Nanobody variants against a putative growth inhibitor from Enterobacterales

The starting design is a 119-residue nanobody, modelled with all three of its binding loops (CDRs) against a putative growth inhibitor from Enterobacterales.

Target: MVKARTPHRGEIWYFNPDPVAGHELQGPHYCIVVTDKKLNNVLKVAMCCPISTGANAARSTGVTVNVLPCDTQTGNLHGVVLCHQLKAVDLIARGAKFHTVADEKLISEVISKLVNLIDPQ

Starting design: EVKLVESGGGLVQPGGSLRLSCAASGFTSKYSRMGWYRQTPGKQRDLVAVISSGGYTYYGDSVKGRFTISRDNTKNTVYLQMNSLKPEDTAVYYCARIDYSDGYAIEYWGQGTQVTVSS

Co-folded model of the target and the binder:
């Protein structure tokens, strides 16, 4: 038995979202957790943004945050966070695997983008 | 005014070492992604090394294991320690502050410092 643990803000997890519907992103992908662990534990879901590693379409929207390999502890992600595709996920029930931790500045930029999408100044 | 000033370049024999410095002014570099890029004539600038605000690092494949990026936040300075230098490392080396937001544009470049590796 792998120890279950509550996702923390700034953690990057990997999971297969299928089955999905319509224009929802299909297939396994990374995501970054944006809600804190206390809330995630109480609600049993975490709010997350997907990370696209094939980034052509994502960059055209102006709603992305760039991820460079240096932005994570493991140094192996290059792509974009799709802030507009924020979703709630039960990562444990989906069998998601913890992958790495984002640098504090990266998650701060993601949250700033999300705030601007929801409450633009 | 934001400025990045590189130093430490020069002529070195193959197998030698150099340490490049990038003195930053006009901003606090510890809150930024900082990087070293290099350019040979007729080619685009290639990524050499980057360091995140939190100190995580990433290296280009051709320099991994030989070069080390580091930062001294008390001096607002970023370093590139280059060991086991090869003729292929000959280039102008640029310090850069790297944007998190839209696009891949480097916000600021230094003026560059020449590194030449030849026997």
């Amino acid at each position: 038995m792998v120890k279950a643990r509550t996702p923390h803000r700034g953690e990057i997890w990997y999971f297969n979202p299928d089955p999905v519907a319509g224009h929802e992103l299909q297939g396994p992908h990374y995501c970054i957790v944006v809600t804190d662990k206390k809330l995630n534990n109480v609600l049993k879901v975490a709010m997350c943004c997907p990370i696209s590693t094939g980034a052509n379409a994502a960059r055209s929207t102006g709603v992305t945050v760039n991820v460079l390999p240096c932005d994570t502890q493991t140094g192996n992600l290059h792509g974009v966070v799709l802030c507009h595709q924020l979703k709630a996920v039960d990562l444990i029930a989906r069998g998601a695997k913890f992958h790495t931790v984002a640098d504090e500045k990266l998650i701060s930029e993601v949250i700033s983008k999300l705030v601007n999408l929801i409450d633009p100044q | 005014e934001v400025k990045l000033v590189e130093s430490g370049g020069g002529l070195v024999q193959p197998g030698g070492s150099l340490r490049l410095s990038c003195a930053a002014s006009g901003f606090t570099s510890k809150y930024s992604r900082m990087g070293w890029y290099r350019q040979t004539p007729g080619k685009q600038r290639d990524l050499v090394a980057v360091i995140s605000s939190g100190g995580y690092t990433y290296y280009g494949d051709s320099v991994k294991g030989r070069f080390t990026i580091s930062r001294d936040n008390t001096k607002n300075t970023v370093y590139l320690q280059m060991n086991s230098l090869k003729p292929e490392d000959t280039a102008v080396y640029y310090c850069a502050r790297i944007d998190y937001s839209d696009g891949y544009a480097i916000e600021y470049w230094g003026q560059g410092t020449q590194v030449t590796v030849s026997s």

All structures and binding outcomes here are computer predictions, not measurements. Numbering is sequential along each chain and follows no antibody scheme.

In CDR1, binder Arg33 lies against target Leu68 and Cys70 and forms a salt bridge with Asp71. CDR2 covers the target's Pro69 to Gln73 stretch and reaches its Asp103 and Lys105. CDR3 hydrogen-bonds to target Asn66 and rests on the helix bearing Lys105, Leu106 and Glu109.

1. Problem: Does predicted binding survive Arg33→Tyr/Val50→Asp intact? Solution: No, it falls far below that of the starting design, and no reliable pose emerges. The binder gives up its salt bridge to target Asp71 and puts a carboxylate where valine met target Cys70. Either could be costly, and this design cannot separate them.

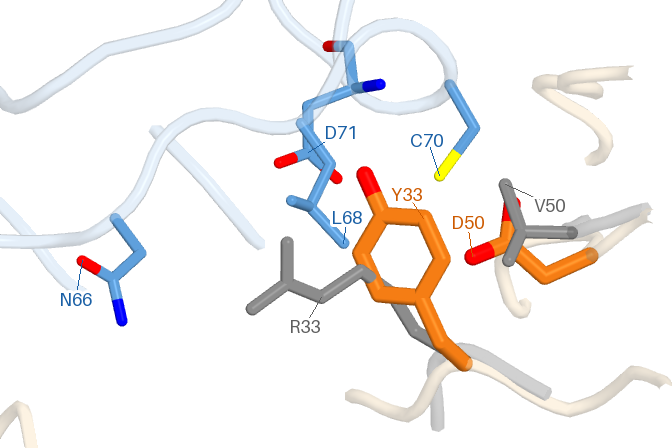
Arg33→Tyr/Val50→Asp overlaid on the earlier pose, with old side chains gray, new ones orange, and target Asn66, Leu68, Cys70 and Asp71 blue. Only one of the repeated predictions is pictured each time, with dashes for its possible hydrogen bonds; only those that persist from model to model count as bonds in the text.

2. Problem: Does Arg33→Leu gain or lose affinity compared with the starting design? Solution: It loses a great deal of predicted affinity, and its placement is uncertain. Leucine might suit target Leu68, but it is shorter than arginine and cannot pair with target Asp71, which suggests that hydrophobic contact alone is insufficient here.

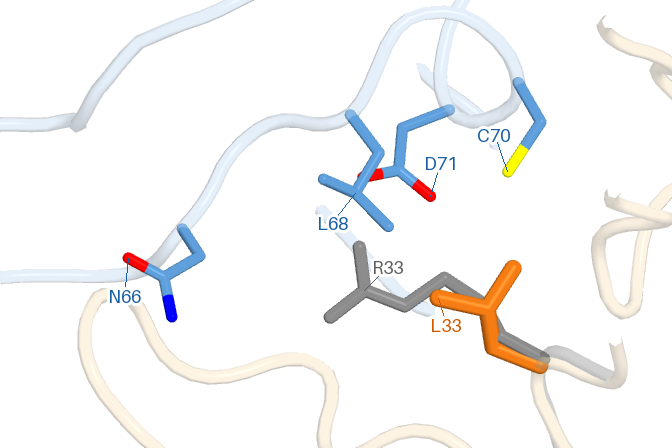
Arg33→Leu overlaid on the earlier pose, near target Leu68, Cys70 and Asp71.

3. Problem: Is Tyr56→Thr a gain, a loss or neutral for binding? Solution: A large predicted loss, with no dependable pose. The binder's tyrosine rests on target loop residues Thr72, Gln73 and Asp103. Threonine keeps a hydroxyl but is probably too short to span them.

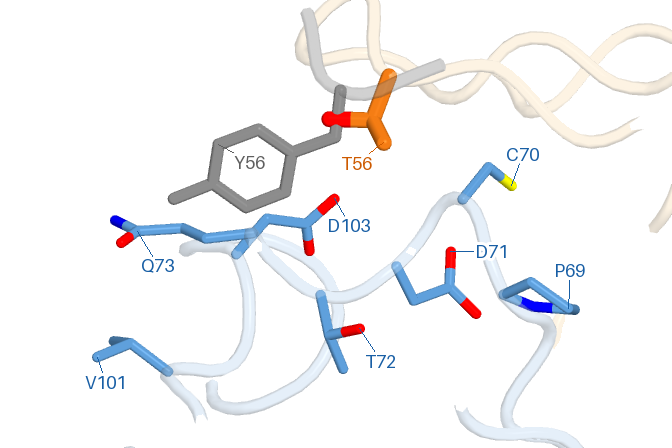
Tyr56→Thr beside target Thr72, Gln73 and Asp103.

4. Problem: Should we expect Tyr100→Arg to keep, gain or lose binding? Solution: It is expected to lose binding heavily. Binder Tyr100 lies on target Lys105, Leu106 and Glu109 and shares a backbone hydrogen bond with Asn66. Arginine could in principle pair with the glutamate, yet no convincing pose results, so the aromatic ring may matter more.

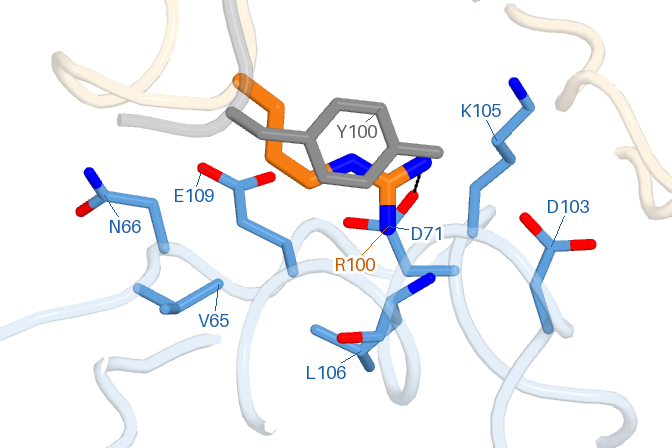
Tyr100→Arg with target Asn66, Lys105, Leu106 and Glu109.

5. Problem: Is Ile51→Val a neutral change as far as binding goes? Solution: Yes, it is predicted to be about neutral. Both side chains only graze target Cys70, so trimming one carbon plausibly costs the interface little. The starting design remains the best design so far.

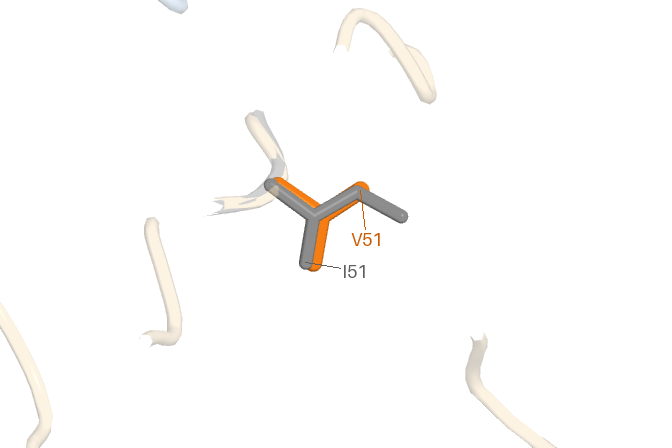
Ile51→Val, with no target residue close enough to be drawn.

6. Problem: Does binding survive Arg33→Tyr on its own? Solution: No, predicted binding weakens sharply, and the binder cannot be placed with confidence. Tyrosine offers bulk but no positive charge for target Asp71. This change alone is enough for a loss like that of design 1, leaving the effect of Val50→Asp unknown.

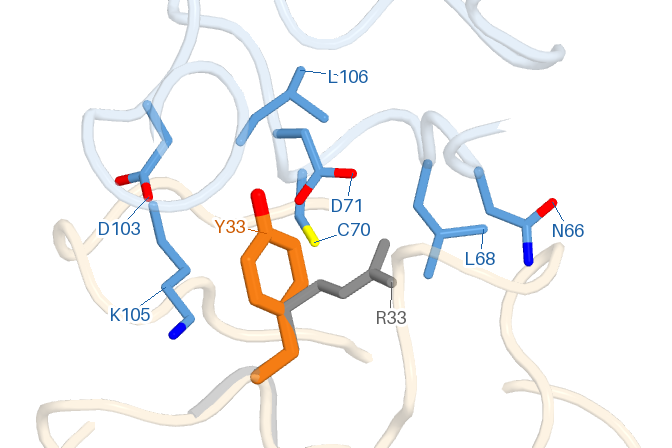
Arg33→Tyr overlaid on the earlier pose, near target Leu68, Cys70 and Asp71.

7. Problem: Does Tyr100→Lys gain or lose affinity against the best design so far? Solution: It loses much of its modelled affinity and has no trustworthy pose. As with arginine, a flexible cation seems a poor substitute for a ring lying on target Leu106, and target Lys105 may repel it.

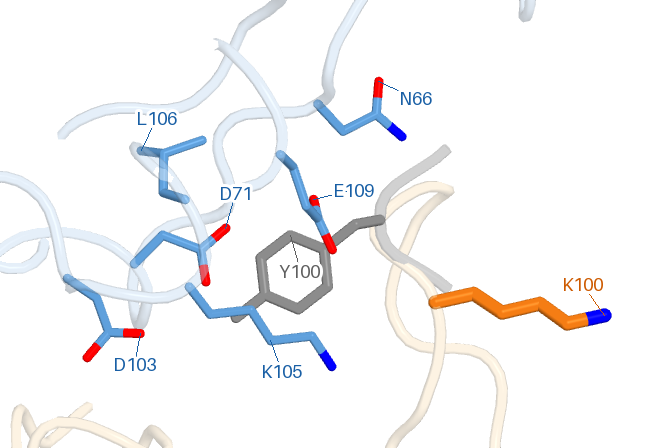
Tyr100→Lys with target Lys105, Leu106 and Glu109.

8. Problem: How would you label Tyr56→Trp: gain, loss or neutral? Solution: A large predicted gain. Tryptophan keeps the contacts with target Thr72, Gln73 and Asp103 and adds Asp71 and Ala102, so its broader ring probably covers this patch more fully. Elsewhere, binder Arg33 gains a hydrogen bond to the backbone of target Asn66, while binder Ser52 loses its packing against target Asp103 but still hydrogen-bonds to it. This becomes the best design so far, and Trp56 is carried forward.

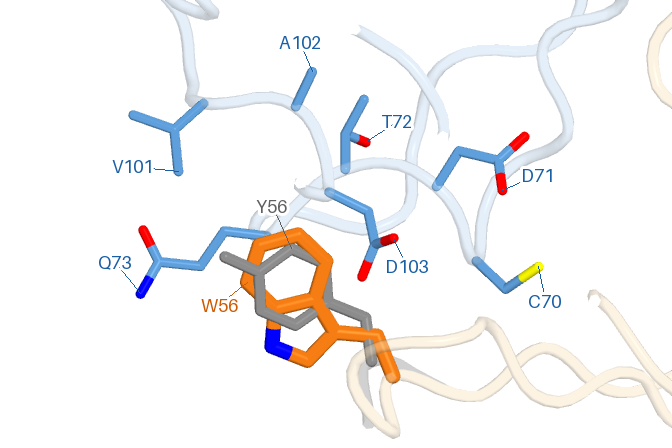
Tyr56→Trp among target Asp71, Thr72, Gln73, Ala102 and Asp103.

9. Problem: Is Ser101→Tyr/Asp102→Ser likely to keep, gain or lose binding? Solution: It is expected to keep about the same binding. Where binder Ser101 made only glancing contact, tyrosine meets target Val65 and Lys113 and hydrogen-bonds to Glu109. Binder position 102, meanwhile, loses its hydrogen bond to the backbone of target Gly62. The added contacts bring no clear net benefit, and the pair is not kept.

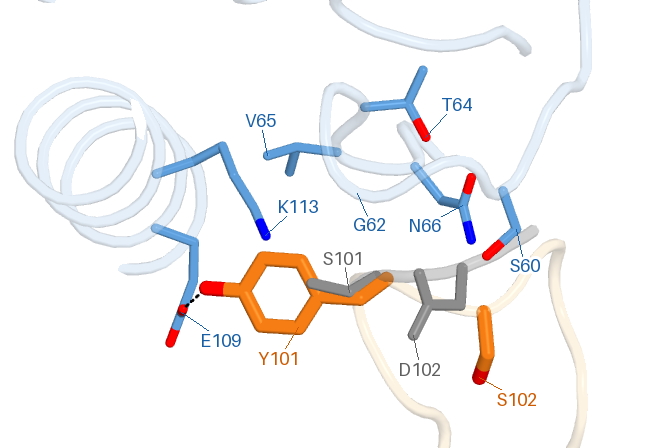
Ser101→Tyr/Asp102→Ser with target Gly62, Val65, Glu109 and Lys113.

10. Problem: Is Arg33→Tyr/Tyr104→Asp neutral for binding? Solution: No, it is predicted to be very detrimental, leaving no credible pose. The binder loses the arginine that bonded to target Asp71 and Asn66, along with the ring that lay on target Arg59 and Asn66. Design 6 suggests that Arg33→Tyr could account for this, so we learn little about binder Asp104.

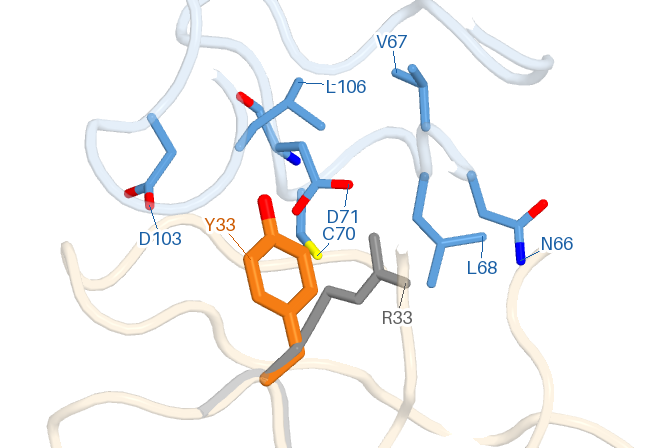
Arg33→Tyr overlaid on the earlier pose, with target Asn66, Leu68 and Asp71.

11. Problem: Does binding come through Ser52→Lys/Ile98→Leu intact? Solution: No, computed binding weakens greatly, and the pose is unresolved. Binder Ser52 hydrogen-bonds to target Asp103 and the backbone of Cys70, in a space that lysine may overfill. Leucine could also alter how binder position 98 meets target Leu68, so neither change can be singled out.

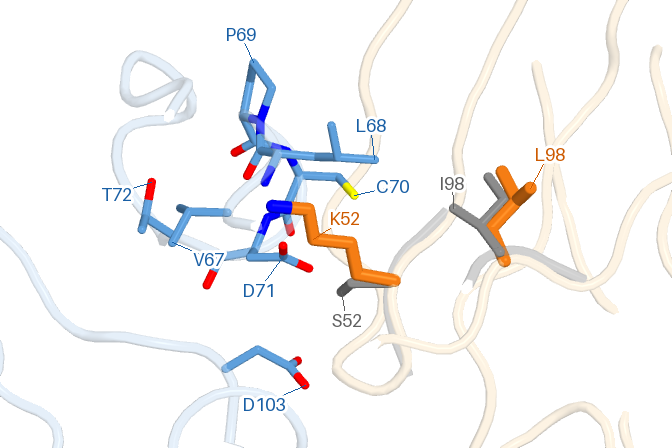
Ser52→Lys/Ile98→Leu overlaid on the earlier pose, near target Leu68, Cys70 and Asp103.

12. Problem: Does Trp56→Tyr/Tyr104→His gain or lose affinity relative to the best design so far? Solution: It loses predicted affinity by a wide margin. Tyrosine no longer reaches target Asp71 and Ala102, while histidine leaves target Arg59 and only brushes Asn66. New contacts from binder Ser52 to target Asp103 and from binder Asp102 to target Thr61 do not compensate. Given design 8, losing tryptophan is a likely cause, though histidine may contribute.

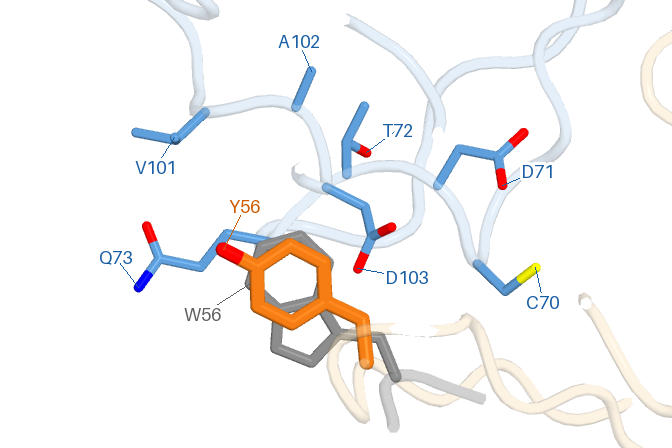
Trp56→Tyr among target Asp71, Thr72, Gln73, Ala102 and Asp103.

13. Problem: Does Asp102→Ser/Tyr104→Asp count as a gain, a loss or neutral? Solution: A predicted gain, though the contacts do not explain it. Serine gives up the hydrogen bond to target Gly62, and aspartate merely skims target Arg59, where tyrosine lay against both Arg59 and Asn66. Moving the loop's negative charge toward that arginine might help, but neither change is tested alone. Both join Trp56 in the new best design so far.

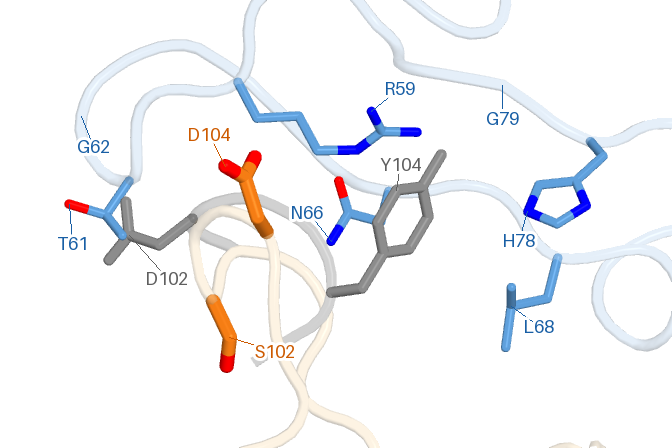
Asp102→Ser/Tyr104→Asp with target Arg59, Thr61, Gly62 and Asn66.

14. Problem: Would you expect Arg33→Lys/Ser52→Tyr to keep, gain or lose binding? Solution: It is predicted to lose a great deal, with no reliable placement. Lysine retains the charge but may not bridge target Asp71 and Asn66 as arginine's forked tip does. Tyrosine may also crowd target Cys70 and Asp103, so whether lysine alone would serve remains open.

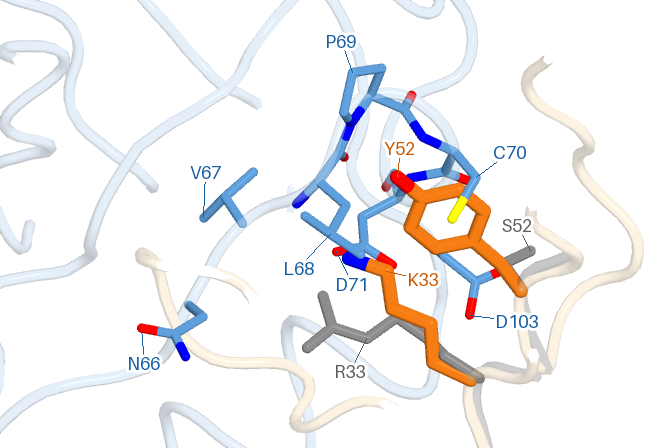
Arg33→Lys/Ser52→Tyr overlaid on the earlier pose, near target Asn66, Cys70, Asp71 and Asp103.

15. Problem: Is Ser52→His/Ser53→Asp neutral where binding is concerned? Solution: No, it is strongly detrimental in the prediction, and no convincing complex forms. Histidine may be too bulky to reproduce serine's hydrogen bonds to target Cys70 and Asp103. Aspartate could attract target Lys105, which binder Ser53 touches, but might be repelled by target Asp103. The two effects cannot be separated.

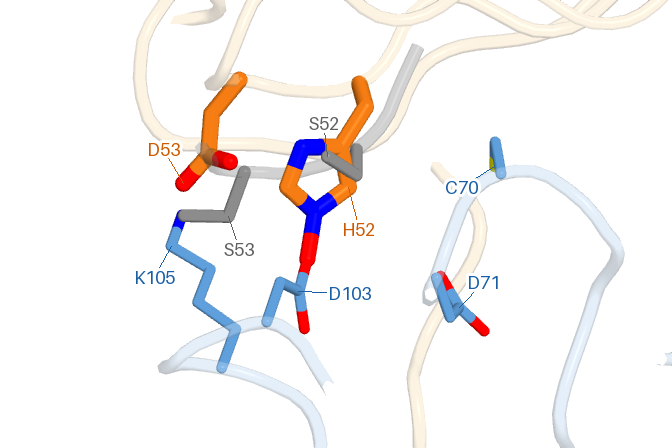
Ser52→His/Ser53→Asp with target Cys70, Asp71, Asp103 and Lys105.

16. Problem: Does binding survive Arg33→Met intact? Solution: No, modelled binding weakens severely, and the pose is uncertain. Methionine resembles the arginine stem that lies along target Leu68, but it can neither form the salt bridge to Asp71 nor donate a hydrogen bond to Asn66. This again points to the importance of arginine's charged tip.

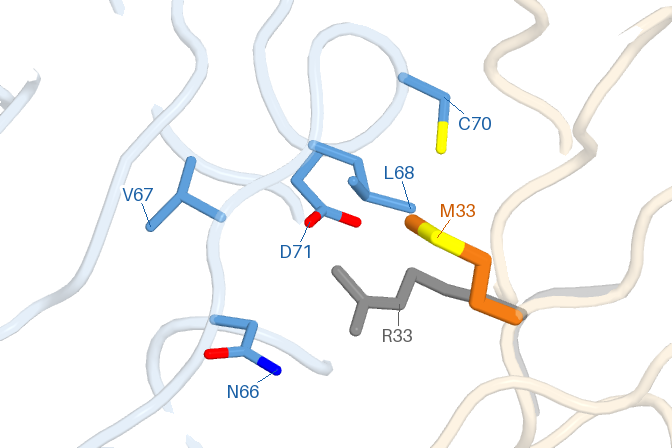
Arg33→Met overlaid on the earlier pose, near target Asn66, Leu68 and Asp71.

The best design overall is design 13, which differs from the start by Tyr56→Trp/Asp102→Ser/Tyr104→Asp. It is predicted to bind far better than the starting design, with moderate confidence in its modelled interface.

Final design: EVKLVESGGGLVQPGGSLRLSCAASGFTSKYSRMGWYRQTPGKQRDLVAVISSGGWTYYGDSVKGRFTISRDNTKNTVYLQMNSLKPEDTAVYYCARIDYSSGDAIEYWGQGTQVTVSS

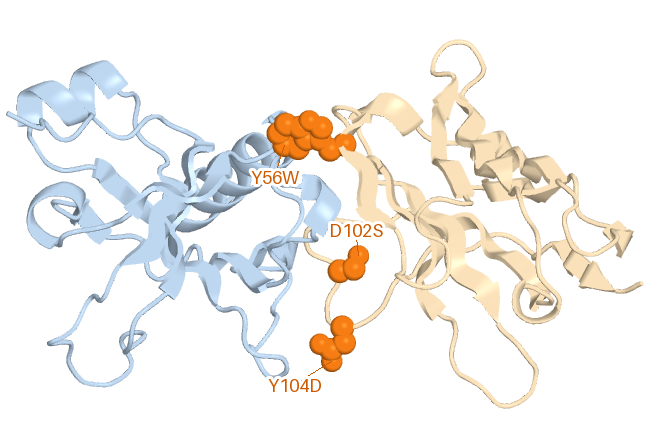
The final complex, with the target pale blue, the binder pale orange and the side chains from Tyr56→Trp/Asp102→Ser/Tyr104→Asp as orange spheres.

What, then, does this target want from a binder? The predictions favor three anchors: arginine at binder position 33 to pair with target Asp71, a broad tryptophan ring at 56 to cover target Asp71 to Gln73 and Val101 to Asp103, and tyrosine at 100 against the target's Lys105, Leu106 and Glu109. They also favor keeping a small hydrogen-bonding serine at binder position 52, although its bulkier replacements appear only alongside other changes. In the binder's CDR3, Ser102 and Asp104 are favored as a pair, while position 51 in CDR2 accepts isoleucine or valine.

The predictions argue against uncharged replacements at binder position 33, a short side chain at 56 and a flexible cation at 100. They also caution against judging a design by added contacts alone, since more contact from CDR3 need not improve predicted binding.